# Designing a nanobody against a bacterial DUF6596 domain-containing protein

Target sequence: MLRIVYLLFREGYYATSDNQVLRQDLCAEALRLGLLLADYPATDLPKTNALVALMCFHASRFRARTAAPVVLYDAQDEALWDQELIGRGGYYLARAAQGPELTPYHLEARIAYWHCQKADTPEKWVAVLGLYDHLLRLQYSPGAALNRTFALYKVHGPHVALTEARRLALDHQHFYHLLLGELQHTLDLAAARASFQTAFELAKTSWEKESIRARLEALG

Starting nanobody, numbered sequentially along the chain: QVQLQESGGGLVQAGGSLRLSCKASGIPLSNFFSTWYRQAPGKERELVALIDPGGIETTVDSVKGRFTISRDNVQNTVYLEMNNLKPEDTAVYYCNAVTFDTFENYWGQGTQVTVSS

Predicted structure:
Amino acid sequence: MLRIVYLLFREGYYATSDNQVLRQDLCAEALRLGLLLADYPATDLPKTNALVALMCFHASRFRARTAAPVVLYDAQDEALWDQELIGRGGYYLARAAQGPELTPYHLEARIAYWHCQKADTPEKWVAVLGLYDHLLRLQYSPGAALNRTFALYKVHGPHVALTEARRLALDHQHFYHLLLGELQHTLDLAAARASFQTAFELAKTSWEKESIRARLEALG
Amino acid sequence: QVQLQESGGGLVQAGGSLRLSCKASGIPLSNFFSTWYRQAPGKERELVALIDPGGIETTVDSVKGRFTISRDNVQNTVYLEMNNLKPEDTAVYYCNAVTFDTFENYWGQGTQVTVSS
Repeated sequence: MLRIVYLLFREGYYATSDNQVLRQDLCAEALRLGLLLADYPATDLPKTNALVALMCFHASRFRARTAAPVVLYDAQDEALWDQELIGRGGYYLARAAQGPELTPYHLEARIAYWHCQKADTPEKWVAVLGLYDHLLRLQYSPGAALNRTFALYKVHGPHVALTEARRLALDHQHFYHLLLGELQHTLDLAAARASFQTAFELAKTSWEKESIRARLEALG
Repeated sequence: QVQLQESGGGLVQAGGSLRLSCKASGIPLSNFFSTWYRQAPGKERELVALIDPGGIETTVDSVKGRFTISRDNVQNTVYLEMNNLKPEDTAVYYCNAVTFDTFENYWGQGTQVTVSS
């Protein structure tokens, strides 16, 4: 059950579609289902609460992630809405921490919480790196490995991260080439441009291509 | 040695106010989700309020508008301001601190709050 709910949320959150309304509806429905499961005694488990926390933390940044120009000019109301979802995520994460069980949902929720913090501190990235190390020991995924490599870059710099990135050899994924570009841009501008260009060619959606094109132009 | 020490409990008349304190030693509460739980006789322990490392405060509906959680990072202390107390608020109140980078989970011993009608 929880795996299906998370797959539904991920379809909305990481969708390959440009249909923003459909994406928001899928995330909202997954969260609603997660809340029902957390409210029912037989399914109110640490892992259920961890998944709900994870979805709350992701949803708190959904508007900024979609970059919609229909953002309300009243920044105070939008900030309060984001804070409410972060607070709800914290409530479920505190409930999830009460018990010996530690699942990928627990680790992902903690990582998501760190990304809800405004400060981009070395302490944050050391913690995020450790959480990804733990997550990969429980459940390997190419996405987690790429995200860990970015955390490695933030902690130990681009040379260490590039060595790890090349070891992963995920050449068919546009995210891999985005990562290479970010690691290279302070070391070798020509290599960074080549990597971003490869990411552009591999990207499937118009919003992904537009984002990469903007990054290429910003390199100067 | 990590220790959470609650204080400020006691007997109070309905409609009264109390402030609970949870002083931590051995850990910096600024890195923790700090939570107040309560357990009434014959009931399960329930979350009442929490404050996250970033300072975001959450209270449950049953105490919303009456209870306020806060944290003083200099004193390394979390507070629960309880106003307009009711007999149903009678419980042992526990302080809990949980990290999200090292999986630490600490509990205090509890402090009794009794609200007489």

All structures and binding changes here are computed predictions, and none has been confirmed by measurement.

## Round 1: Alanine in place of Phe103

Computed against the starting design, this replacement is strongly negative for binding. The binder's Phe103, in CDR3, sits among target Leu102, Leu107, Arg110 and Leu131. Alanine keeps no stable contact, and binder Val98 also loses target Ala97. The ring apparently fills a largely nonpolar pocket that a methyl group cannot. The starting design remains the current lead.

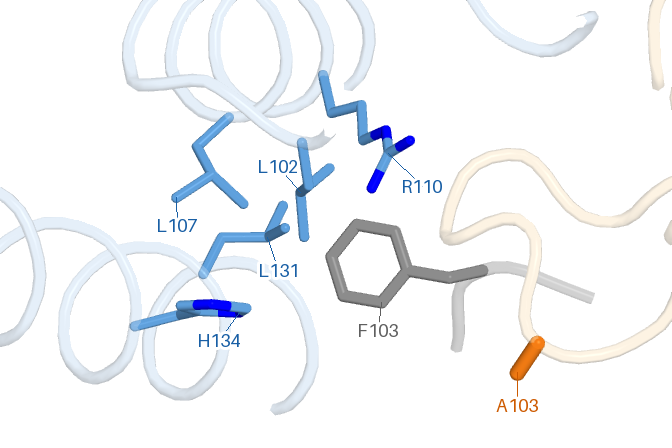
Alanine in place of Phe103 near target Leu102, Leu107 and Arg110, with the old side chain gray, the new one orange and target residues blue. Here and below, any dashes link polar atoms that lie close in one sampled model; the text counts only contacts that most of the models share.

## Round 2: Glutamine in place of Phe33, asparagine in place of Leu50

Relative to the current lead, this pair is predicted to bind far worse and is dropped. In the lead, Phe33 in CDR1 covers target Gly90, Leu93 and Tyr113, and Leu50 in CDR2 also meets Gly90. The variant cannot be placed reliably on the target. Polar amides plausibly suit this greasy patch poorly, though their separate effects are unknown.

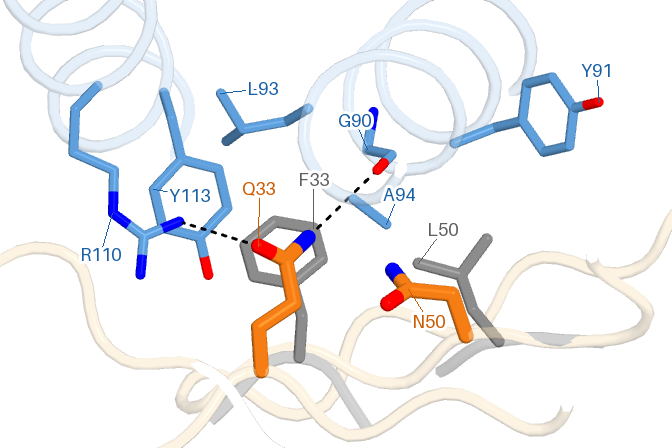
Glutamine in place of Phe33 and asparagine in place of Leu50, with target Gly90, Leu93 and Tyr113.

## Round 3: Phenylalanine in place of Thr58, valine in place of Phe100

With these replacements, binding is expected to increase. In CDR2, Thr58's hydrogen bond to the backbone of target Gly87 gives way to a ring lying across Gly87, Arg88 and Tyr91. Binder Val60 now reaches Tyr91 too. In CDR3, Phe100 only grazes target Arg110, Trp114 and Leu131, whereas valine settles against Tyr113 and Trp114.

Glycine leaves a helix surface open for a flat ring, and valine may simply fit its site better. Either could explain the gain, and both replacements enter the current lead.

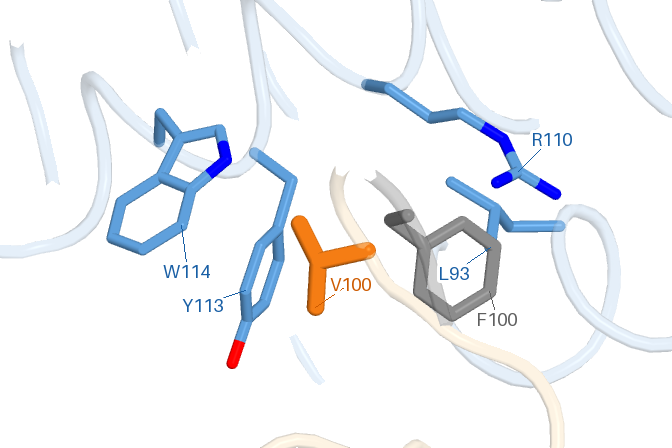
Valine in place of Phe100, with target Arg110, Tyr113 and Trp114.

## Round 4: Tyrosine in place of Phe33 and of Asn96

The computed effect of this pair is strongly negative for binding. The lead has Phe33 on the patch around target Leu93 and a hydrogen bond from Asn96, in CDR3, to target Gln98. The variant has no dependable bound arrangement. A buried hydroxyl at 33 or crowding at 96 could be responsible, and neither replacement is kept.

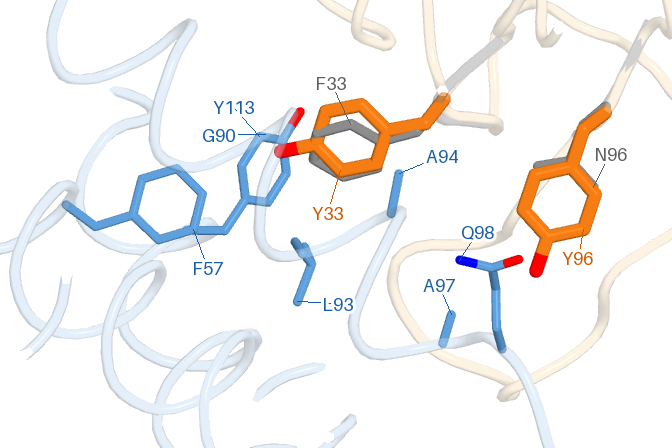
Tyrosine in place of Phe33 and of Asn96, with target Leu93, Gln98 and Tyr113.

## Round 5: Methionine in place of Phe33, glutamate in place of Phe58

This variant is predicted to bind worse than the current lead, which stays. Methionine retains target Gly90 but loses Leu93 and Tyr113, while glutamate retains Gly87 but loses Arg88 and Tyr91. New contacts elsewhere, including binder Phe103 with target His134, apparently cannot make up for the reduced coverage at these two sites.

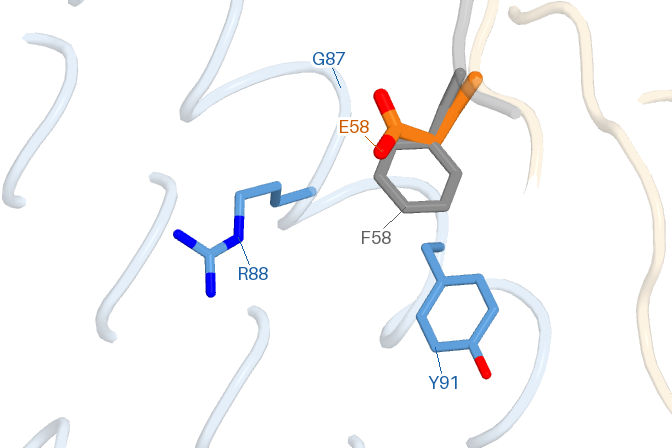
Glutamate in place of Phe58, with target Gly87, Arg88 and Tyr91.

## Round 6: Phenylalanine in place of Gly54, valine in place of Phe58

Binding is expected to decrease with this pair, so it is set aside. Gly54 in CDR2 only skims target Tyr113 and Gln117, and the new ring engages both, plus Trp114. Valine at 58, however, reaches only target Gly87. Binder Val60 also loses target Tyr91, and binder Leu50 loses Gly90. Uncovering this helix may cost more than the new ring earns, although the ring could itself be a poor fit.

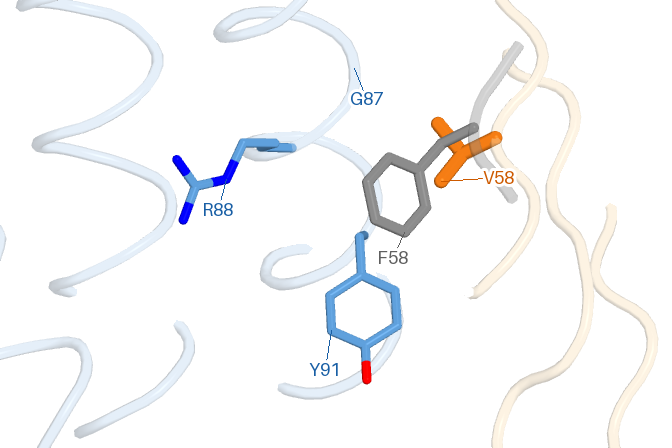
Valine in place of Phe58, with target Gly87, Arg88 and Tyr91.

## Round 7: Asparagine in place of Asp101

The computed effect of this CDR3 replacement is roughly flat for binding. Like aspartate, asparagine touches target Ala127, and it adds packing and a hydrogen bond with Trp114. The contacts do not explain why that brings no gain. The current lead keeps Asp101.

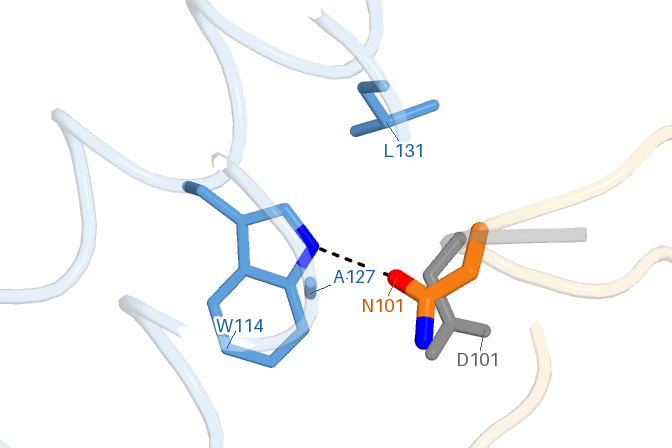
Asparagine in place of Asp101, with target Trp114 and Ala127.

## Round 8: Threonine in place of Ile56

This variant is predicted to bind about as well as the current lead and is not adopted. Both branched side chains let this CDR2 position rest on target Ile86, and the hydroxyl adds a hydrogen bond to target Gln83. That bond may merely offset the smaller nonpolar surface.

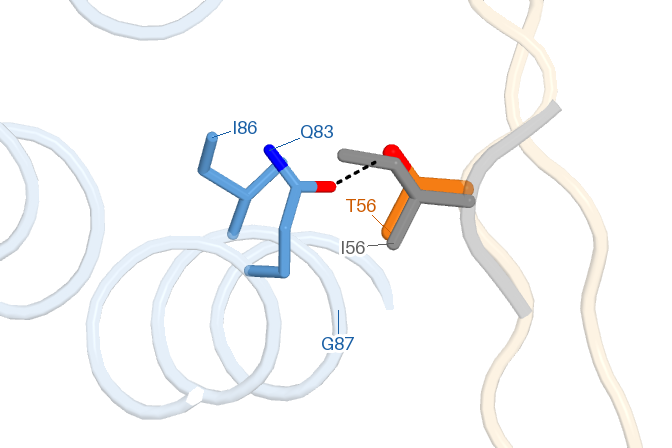
Threonine in place of Ile56, with target Gln83 and Ile86.

## Round 9: Alanine in place of Gly54, tyrosine in place of Phe58

With this pair, binding is expected to stay about level, and the lead is unchanged. Alanine, like glycine, only brushes target Tyr113 and Gln117. Tyrosine covers target Gly87, Arg88 and Tyr91 just as phenylalanine does. Alongside rounds 5 and 6, this suggests that the aromatic ring is what counts at 58.

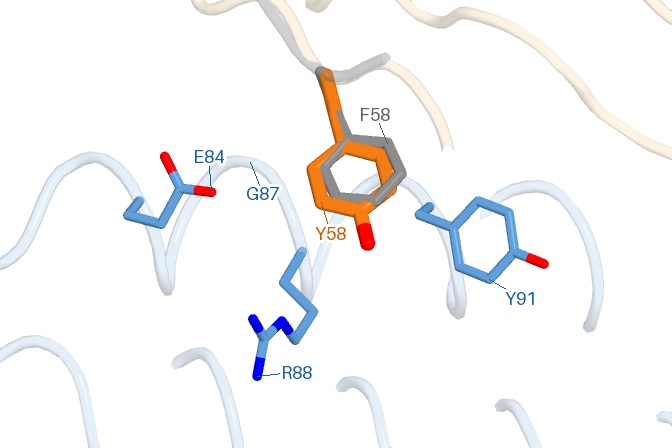
Tyrosine in place of Phe58, with target Gly87, Arg88 and Tyr91.

## Round 10: Alanine in place of Phe33, leucine in place of Thr102

Computed against the current lead, this pair is strongly negative for binding and is discarded. In the lead, Phe33 spans target Gly90, Leu93 and Tyr113, while Thr102 in CDR3 makes only glancing contact with target Arg110. The variant's position on the target is too uncertain to interpret. A cavity left by the ring is a likely cause, but leucine may contribute.

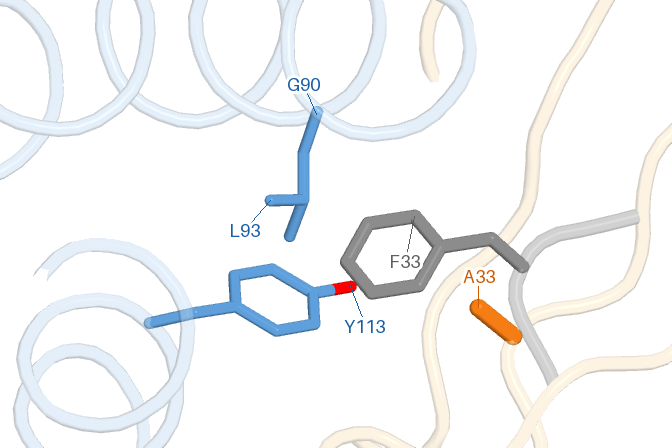
Alanine in place of Phe33, with target Gly90, Leu93 and Tyr113.

## Round 11: Leucine in place of Pro53

This CDR2 variant is predicted to bind better and becomes the current lead. Proline touches only target Tyr113. Leucine reaches Trp114 as well, and its backbone forms a hydrogen bond with Tyr113. Binder Val100 shifts from target Trp114 to Arg110, binder Phe103 gains target His134, and framework Trp107 adds a hydrogen bond to target Gln98.

Leucine offers a longer nonpolar side chain and the backbone NH that proline lacks, and both plausibly help beside these aromatic residues.

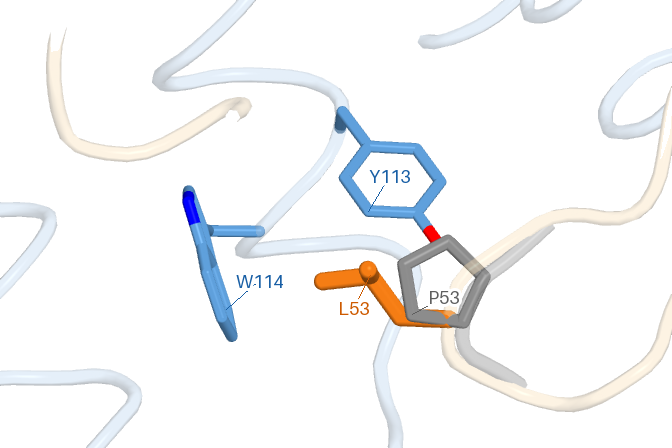
Leucine in place of Pro53, with target Tyr113 and Trp114.

## Round 12: Leucine in place of Phe103, arginine in place of Asn105

With these CDR3 replacements, binding is expected to fall below the current lead's, so neither is kept. Leucine touches target Ala97 and Arg110 but gives up Leu102, Leu107 and His134. Arginine trades Asn105's hydrogen bond with target Gln98 for one with the backbone of Ala97. Binder Asn96, Val98 and Thr99 also lose contacts, suggesting that the pair unseats the loop.

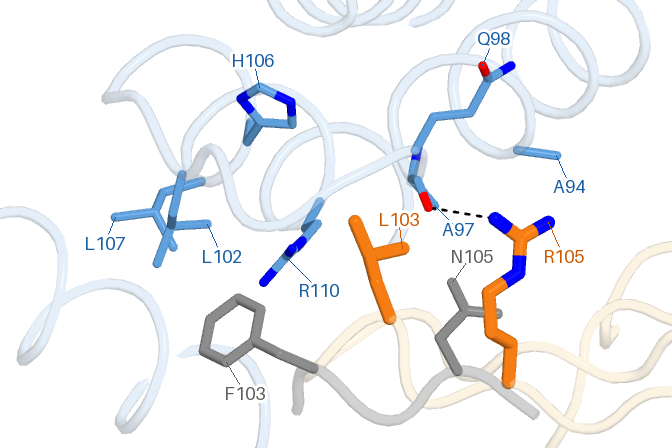
Leucine in place of Phe103 and arginine in place of Asn105, with target Ala97, Gln98, Leu107 and Arg110.

## Round 13: Tyrosine in place of Val100

The computed outcome is negative for binding, and valine stays. Valine rests against target Arg110 and Tyr113. Tyrosine leaves Tyr113 for Leu93, Ala94 and Ala97, while still touching Arg110 and adding a backbone hydrogen bond to it. Binder Phe33 then loses target Gly90 and Leu93, and binder Asn96 loses its bond to Gln98. The larger ring seems to gain its contacts by displacing its own neighbors.

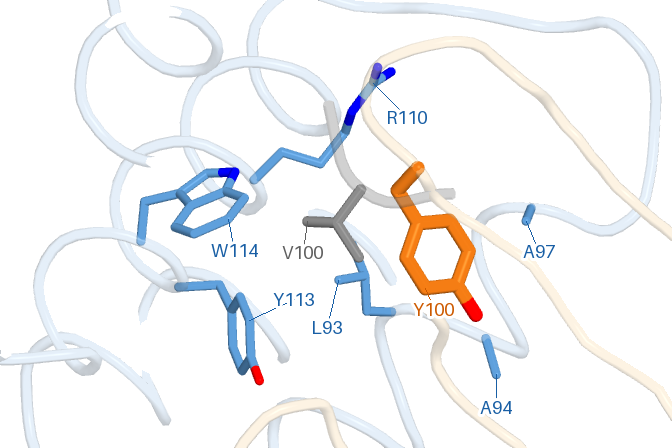
Tyrosine in place of Val100, with target Leu93, Ala94, Ala97 and Arg110.

## Round 14: Tyrosine in place of Phe103

Relative to the current lead, this variant is predicted to bind about the same and is not carried forward. The ring still sits among target Leu102, Leu107, Arg110 and His134, and the hydroxyl forms a hydrogen bond with His134. That bond may only repay the cost of taking the hydroxyl out of water.

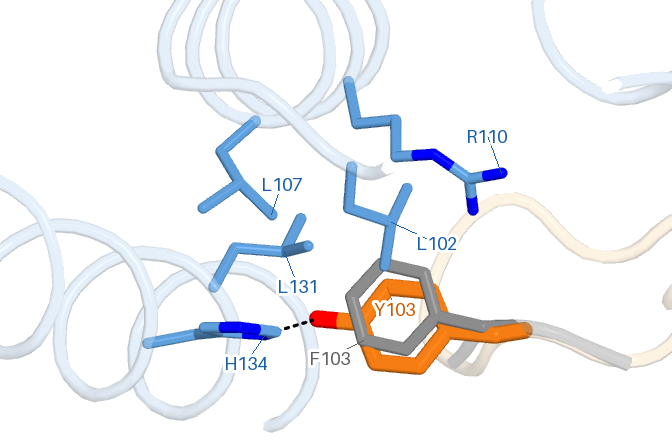
Tyrosine in place of Phe103, with target Leu102, Leu107, Arg110 and His134.

## Round 15: Leucine in place of Phe33

With leucine here, binding is expected to hold roughly steady, so the lead keeps Phe33. Leucine loses target Gly90 but preserves Leu93 and Tyr113, the partners methionine loses in round 5. Nonpolar bulk that reaches these residues seems to be enough, even without a ring.

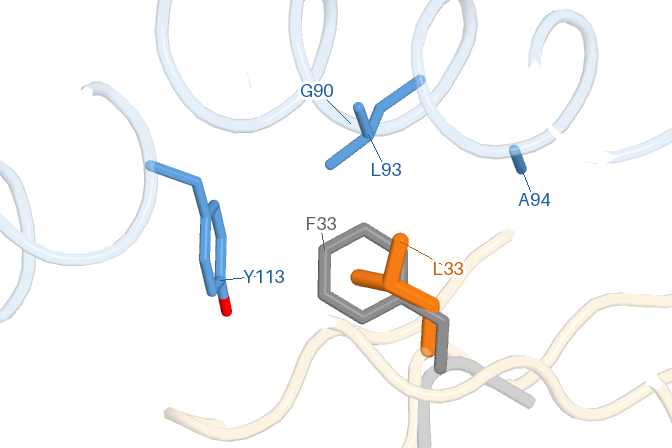
Leucine in place of Phe33, with target Gly90, Leu93 and Tyr113.

## Round 16: Tryptophan in place of Phe103, glutamine in place of Asn105

Computed against the current lead, this pair is negative for binding and is not kept. Tryptophan meets target Leu93, Ala97 and Arg110, abandoning Leu102, Leu107 and His134. Glutamine preserves the hydrogen bond to target Gln98 and adds one to the Ala97 backbone, yet binder Asn96, Val98 and Thr99 lose contacts as in round 12. Tryptophan may be too large for the pocket, though glutamine's share cannot be separated out.

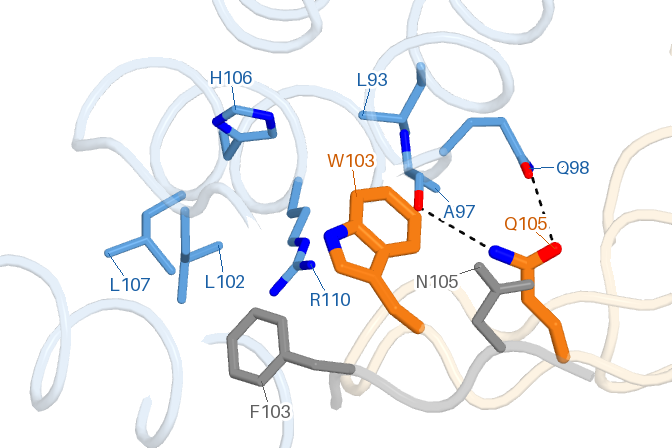
Tryptophan in place of Phe103 and glutamine in place of Asn105, with target Leu93, Ala97, Gln98 and Arg110.

## The final design

The best design overall comes from round 11, with leucine in place of Pro53, phenylalanine in place of Thr58 and valine in place of Phe100. It is predicted to bind far better than the start, and its interface is modelled with confidence.

Final sequence: QVQLQESGGGLVQAGGSLRLSCKASGIPLSNFFSTWYRQAPGKERELVALIDLGGIEFTVDSVKGRFTISRDNVQNTVYLEMNNLKPEDTAVYYCNAVTVDTFENYWGQGTQVTVSS

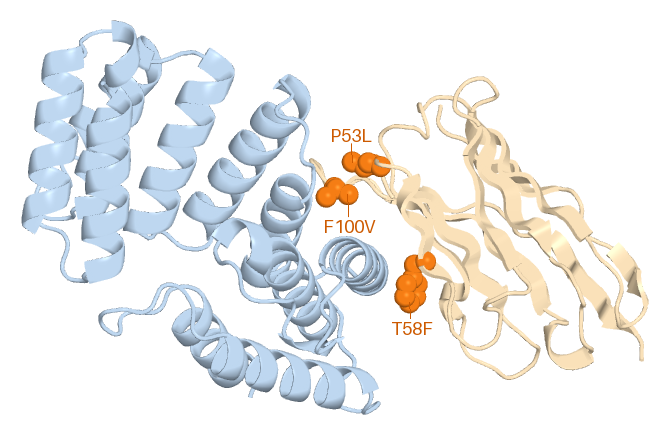
The final complex, with the target pale blue, the binder pale orange and side chains that differ from the start as orange spheres.

## What this target wants from a binder

The predictions favor well-fitted nonpolar side chains on a mostly helical surface. Binder position 103 needs phenylalanine or tyrosine in the pocket by target Leu102, Leu107, Arg110 and His134. Position 33 suits phenylalanine or leucine against target Leu93 and Tyr113, and position 58 suits phenylalanine or tyrosine over target Gly87, Arg88 and Tyr91. Leucine at 53 and a compact valine at 100 are favored around target Tyr113.

Hydrogen bonds from binder Asp52 to target Tyr113, and from binder Asn96, Asn105 and Trp107 to target Gln98, accompany this packing. Extra ones from positions 56, 101 or 103 bring no clear predicted gain.

The predictions argue against alanine at 103 and tyrosine at 100. With less certainty, since these come in pairs, they also disfavor small or polar residues at 33, glutamate or valine at 58, and leucine or tryptophan at 103. Above all, they favor avoiding replacements that gain new contacts by pushing the established ones out of place.